# Minibinder variants against a Campylobacter helix-turn-helix protein

The target was a helix-turn-helix domain-containing protein from Campylobacter.

Target sequence: MITKSQAKHSLELVASLLVKNGKVSFLEIFGEYGVRGLAQRIKELREIGFNIATFSVRGNCIYELIKAPKEHEKLIAQYRINLAKKRKIRKEFLSA

Starting binder: SDAEFERRMEELKKDPEKAMAVADFYEDYRAQKRESGMNLSPREKYEVVMAYIRYLRRNGLISQ

All structures and binding effects here were computed, not measured, and the predictions may be mistaken.

## 1. V48->F

V48->F, in binder helix 3, was predicted to weaken binding greatly. Valine had rested against target L27 and F30, whereas the phenylalanine variant could not be placed on the target with any certainty. The ring may have been too bulky for this site. The starting design remained the incumbent.

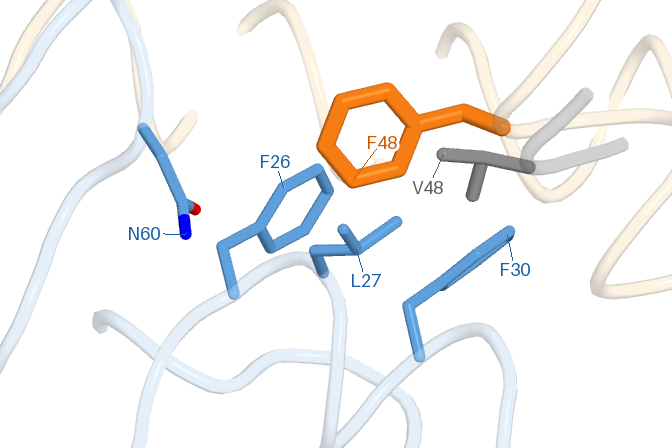
V48->F with the old side chain in gray, the new one in orange, and target F26, L27, F30 and N60 in blue. Dashes in these pictures mark polar contacts in a single prediction; a bond that most other predictions lack is treated as absent in the text.

## 2. A51->S

Predicted affinity was higher with A51->S, also in helix 3. Alanine had lain against target G31. Serine kept that contact and added a hydrogen bond to the G31 backbone, although binder V48 lost touch with target F30. Glycine leaves its backbone accessible, which probably suited a small hydroxyl-bearing neighbour. This variant became the incumbent.

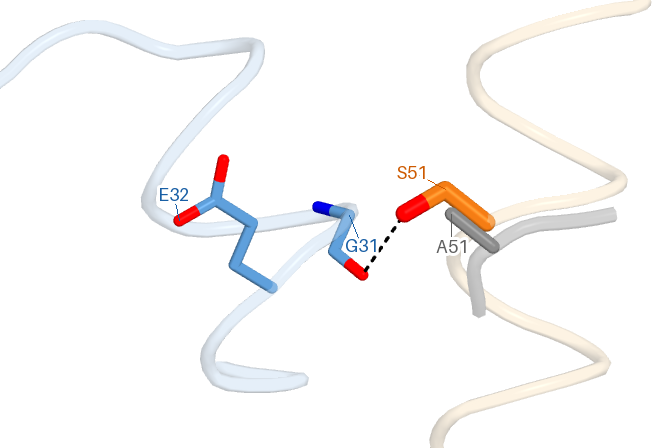
A51->S beside target G31 and E32.

## 3. N59->W

N59->W, late in helix 3, left predicted binding about the same. Asparagine had only grazed target I2, and tryptophan found no lasting partner. A large aromatic surface apparently had little to offer at this edge of the interface, and the mutation was not kept.

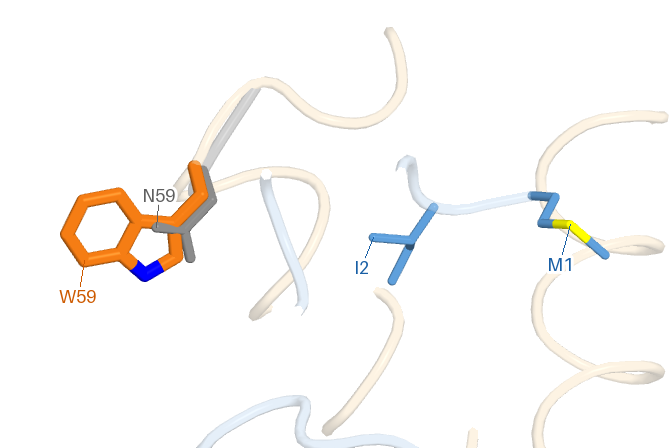
N59->W with target M1 and I2.

## 4. Y52->M

Predicted binding was much weaker after Y52->M in helix 3. Tyrosine had packed against target F30 and G34, and the methionine variant gave no reliable bound arrangement. A flexible chain may have been a poor substitute for a flat ring over this surface, though there were no trustworthy new contacts to examine. The incumbent retained Y52.

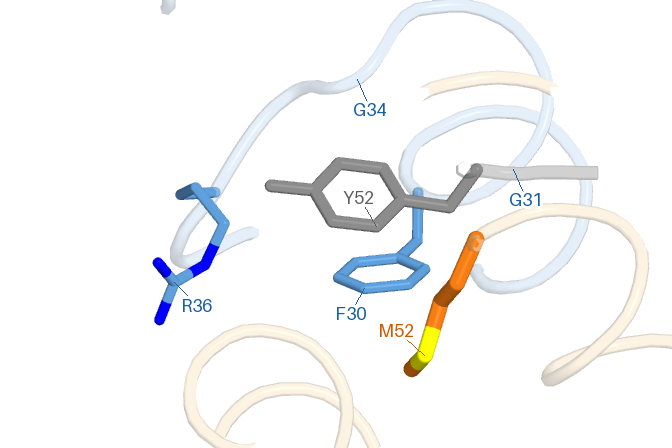
Y52->M, superimposed on the earlier design's pose, with target F30, G31, G34 and R36.

## 5. Y26->K

Y26->K, in binder helix 2, was predicted to boost binding. Neither tyrosine nor lysine touched the target consistently, so the contacts did not explain the gain. An indirect effect on the binder's fold or charge was possible. The mutation joined S51 in the new incumbent.

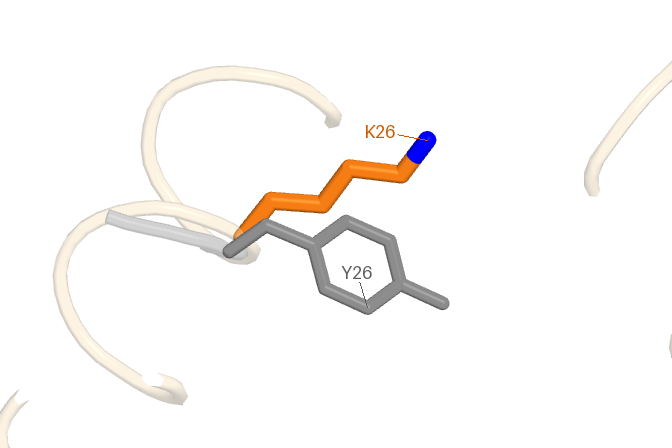
Y26->K, with no target residue near enough to be drawn.

## 6. E27->L

With E27->L in helix 2, predicted affinity was essentially unchanged. Glutamate had formed a salt bridge with target R36, which leucine merely brushed. That bridge appeared dispensable, perhaps because binder D24 and D28 also offered negative charge to the same arginine. The incumbent stood.

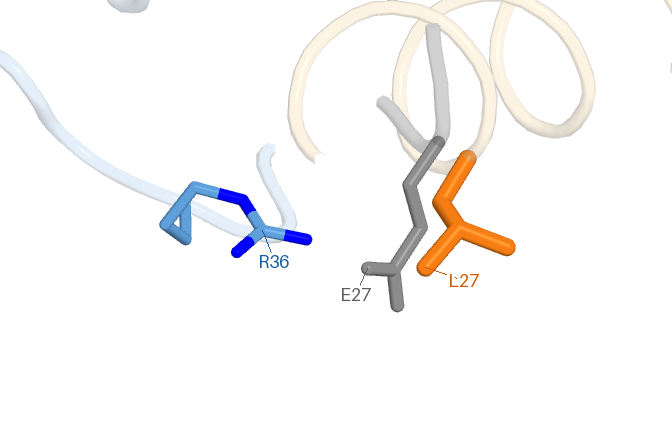
E27->L next to target R36.

## 7. E27->I

E27->I made little difference to predicted binding. Like leucine, the beta-branched isoleucine traded the salt bridge with target R36 for a glancing contact. Together the two trials suggested that binder position 27 did not need a charge, but gained nothing from an aliphatic side chain. E27 was retained.

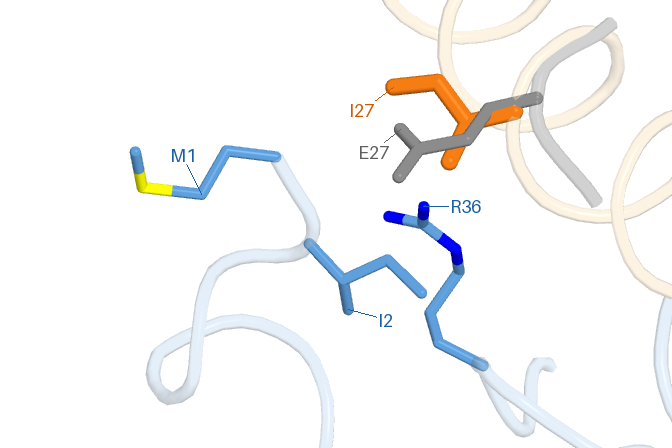
E27->I with target M1, I2 and R36.

## 8. V48->Q

V48->Q was predicted to diminish binding sharply. Glutamine preserved valine's packing on target L27 and added hydrogen bonds to the backbones of target L27 and G31. Elsewhere, binder E35 gained a salt bridge to target R46 and both packed against and hydrogen-bonded to target Y63, while binder D24 came away from target F30.

The added contacts did not account for the drop. One reading was that a longer, polar side chain cost more to fit against this hydrophobic patch than its hydrogen bonds repaid. Valine stayed.

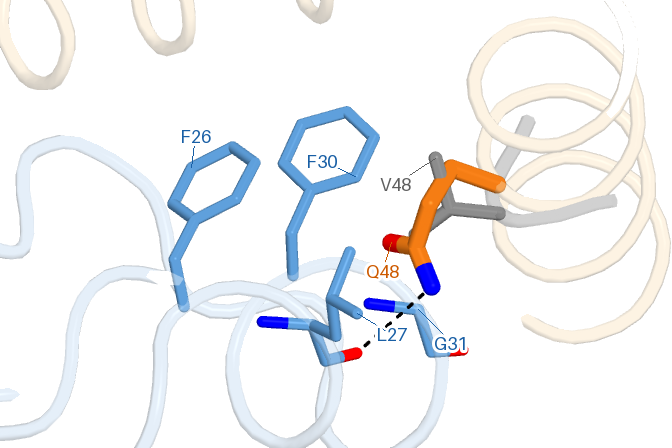
V48->Q among target F26, L27, F30 and G31.

## 9. E44->Q

Predicted binding was stronger with E44->Q in helix 3. Glutamate had made only marginal contact with target R58, despite their opposite charges. Glutamine hydrogen-bonded to the R58 backbone, and binder L40 picked up packing on target F26. An amide can donate a hydrogen bond where a carboxylate cannot, which may have explained the preference. Q44 was carried forward with K26 and S51.

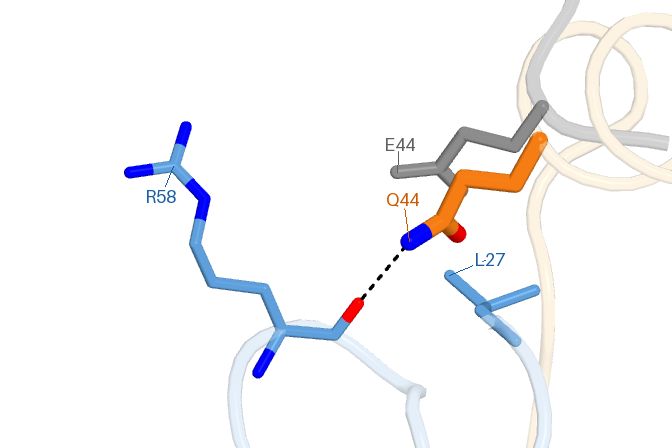
E44->Q with target L27 and R58.

## 10. Q32->F

Q32->F, in helix 2, gave far lower predicted affinity. Both side chains packed against target F26, C61 and Y63, but only glutamine hydrogen-bonded to Y63 and to the backbone of target A39. The binder's loop also loosened: M38 left target F26 and N60, and N39 lost its backbone hydrogen bond to target G59.

New contacts from binder Y29 to target F26, and from binder E35 to target R46 and Y63, did not compensate. The site seemed to need polar bonding as well as packing, and the incumbent kept Q32.

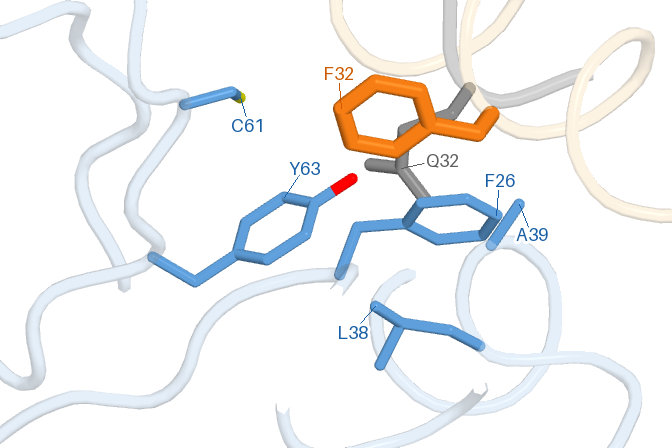
Q32->F amid target F26, L38, A39, C61 and Y63.

## 11. V48->F

V48->F, now made in the incumbent carrying K26, Q44 and S51, was predicted to weaken binding. Where valine had touched target L27, the ring also reached target F26 and N60. However, binder L40 lost its packing on target F26 and L27, and the backbone bond between binder N39 and target G59 disappeared. The ring probably crowded out the neighbouring loop, in keeping with the poor showing of larger residues in trials 1 and 8. The mutation was dropped.

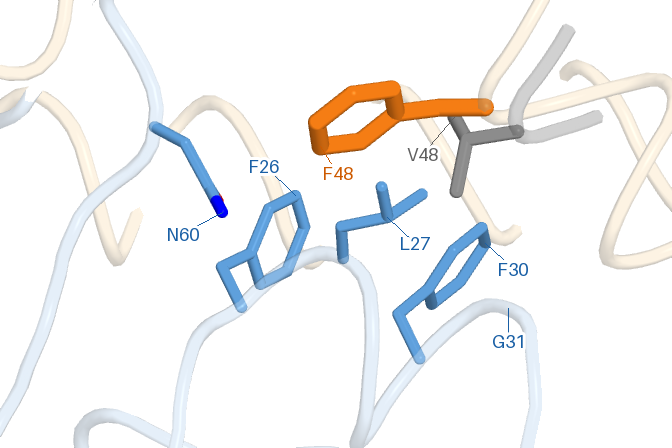
V48->F with target F26, L27, F30, G31 and N60.

## 12. L40->A

Predicted affinity held roughly steady with L40->A, in the loop between binder helices 2 and 3. Leucine's packing on target F26 and L27 was lost, and the backbone hydrogen bond with target G59 passed from binder N39 to A40. Binder Y29 gained contact with target F26, while binder Q32 exchanged packing on target C61 for L38 and A39. These rearrangements may have offset the smaller side chain. The incumbent was unchanged.

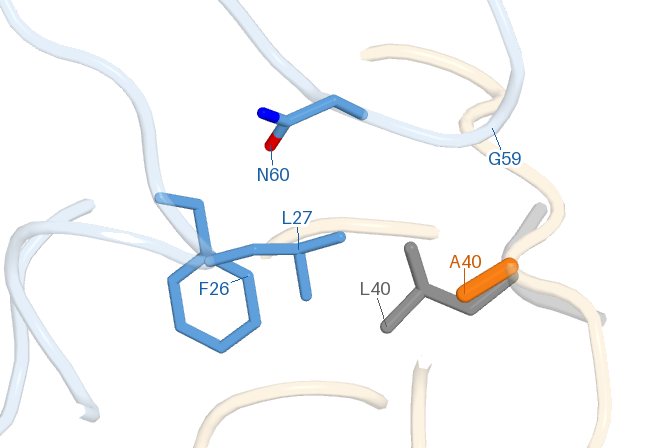
L40->A near target F26, L27, G59 and N60.

## 13. L61->R

L61->R, in the binder's C-terminal loop, had no clear effect on predicted binding. Leucine had skimmed target T3 and Q6, and arginine made no persistent contact. As in trial 3, this end of the binder seemed to contribute little, and the mutation was not adopted.

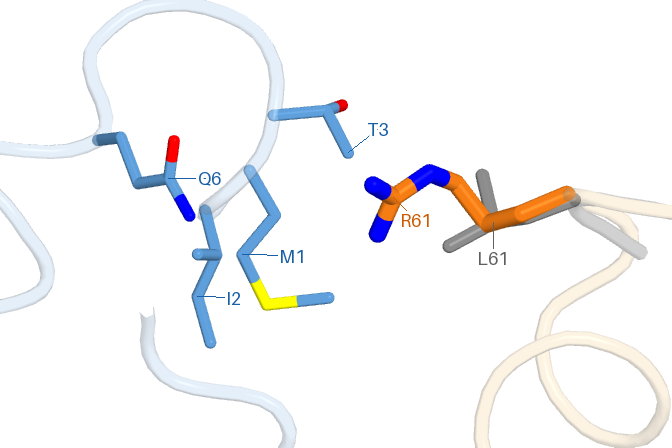
L61->R with target M1, I2, T3 and Q6.

## 14. D28->Q

Predicted affinity fell steeply with D28->Q in helix 2. Glutamine reproduced aspartate's packing on target F26, F30 and R36 and its hydrogen bond to the target G37 backbone, but not its salt bridge with R36. Binder E27 lost its own bridge to that arginine, and binder Q32 slipped off target C61. A new hydrogen bond from binder Y52 to target R36 was not enough. With so much else preserved, the missing charge was the likeliest cause. D28 stayed.

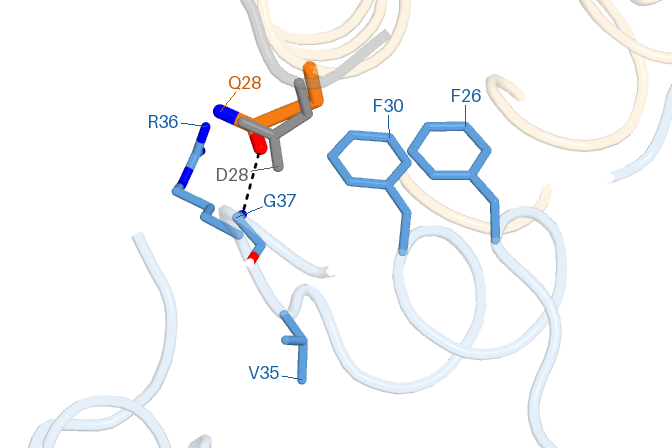
D28->Q with target F26, F30, V35, R36 and G37.

## 15. D28->Y

D28->Y was predicted to weaken binding severely. Tyrosine lay against target F30, R36 and G37, but lacked aspartate's salt bridge, backbone hydrogen bond and contact with target F26. The bridge from binder E27 broke again, and binder Q32 and M38 lost packing on target C61 and N60, respectively, although binder V48 regained target F30. Both replacements thus pointed to a need for a compact acidic residue here. The incumbent was retained.

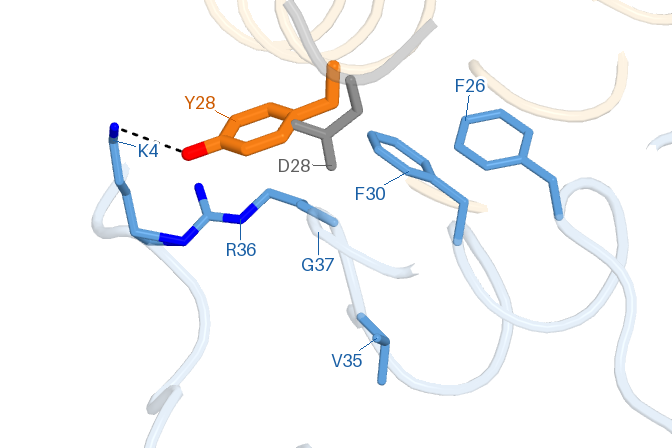
D28->Y with target K4, F26, F30, V35, R36 and G37.

## 16. Y55->N

After Y55->N in helix 3, predicted binding was comparable to the incumbent's. Tyrosine had covered target Y33 and G34 and hydrogen-bonded to target Q6. Asparagine instead bonded to the backbone of target E32, while binder Y52 gained packing on target R36. One set of contacts apparently stood in for the other, and the mutation was not carried forward.

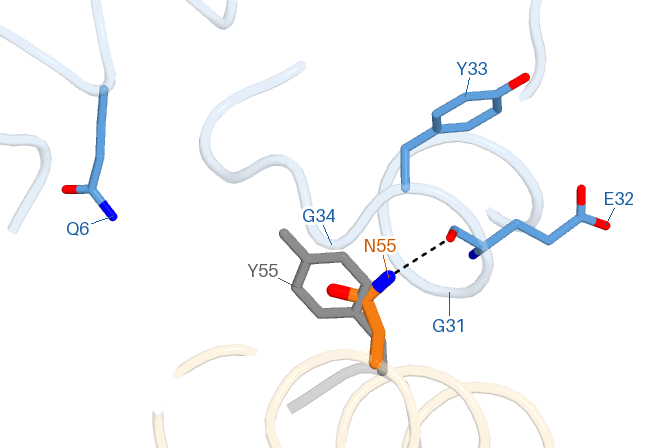
Y55->N with target Q6, G31, E32, Y33 and G34.

## The final design and what the predictions favored

The best design combined A51->S, Y26->K and E44->Q. Its predicted binding was far stronger than that of the start, and its interface was modelled with confidence.

Final binder: SDAEFERRMEELKKDPEKAMAVADFKEDYRAQKRESGMNLSPRQKYEVVMSYIRYLRRNGLISQ

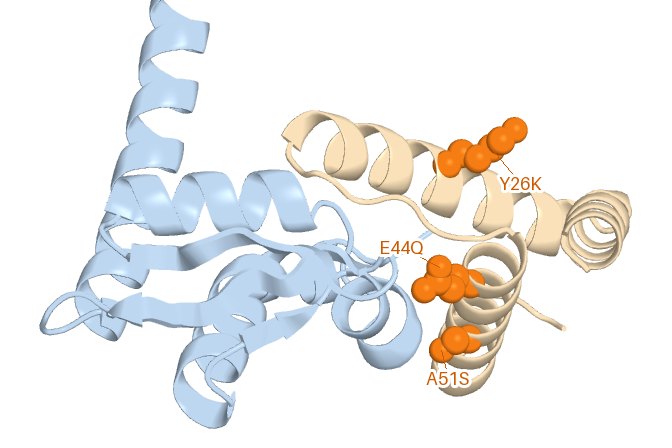
The final complex, with the target in pale blue, the binder in pale orange and the side chains that differ from the start as orange spheres.

The predictions favored a binder that covered the hydrophobic patch of target F26, L27 and F30 and made polar bonds around it. Four binder positions appeared to carry the interface. They called for an aspartate at 28 to engage target R36 and G37, a glutamine at 32 to bond with target A39 and Y63, a compact hydrophobic residue such as valine at 48 against target L27, and an aromatic such as tyrosine at 52 over target F30 and G34.

Predicted affinity also benefited from neutral polar side chains that reached the target's backbone, namely serine at binder position 51 and glutamine at 44, and from lysine at 26 for reasons the contacts did not reveal. Binder positions 27, 40, 55, 59 and 61 tolerated the mutations tried without improving. The predictions argued against removing the charge at 28, replacing the amide at 32 with a hydrophobic ring, enlarging 48 or giving up the ring at 52, even where a change brought new contacts.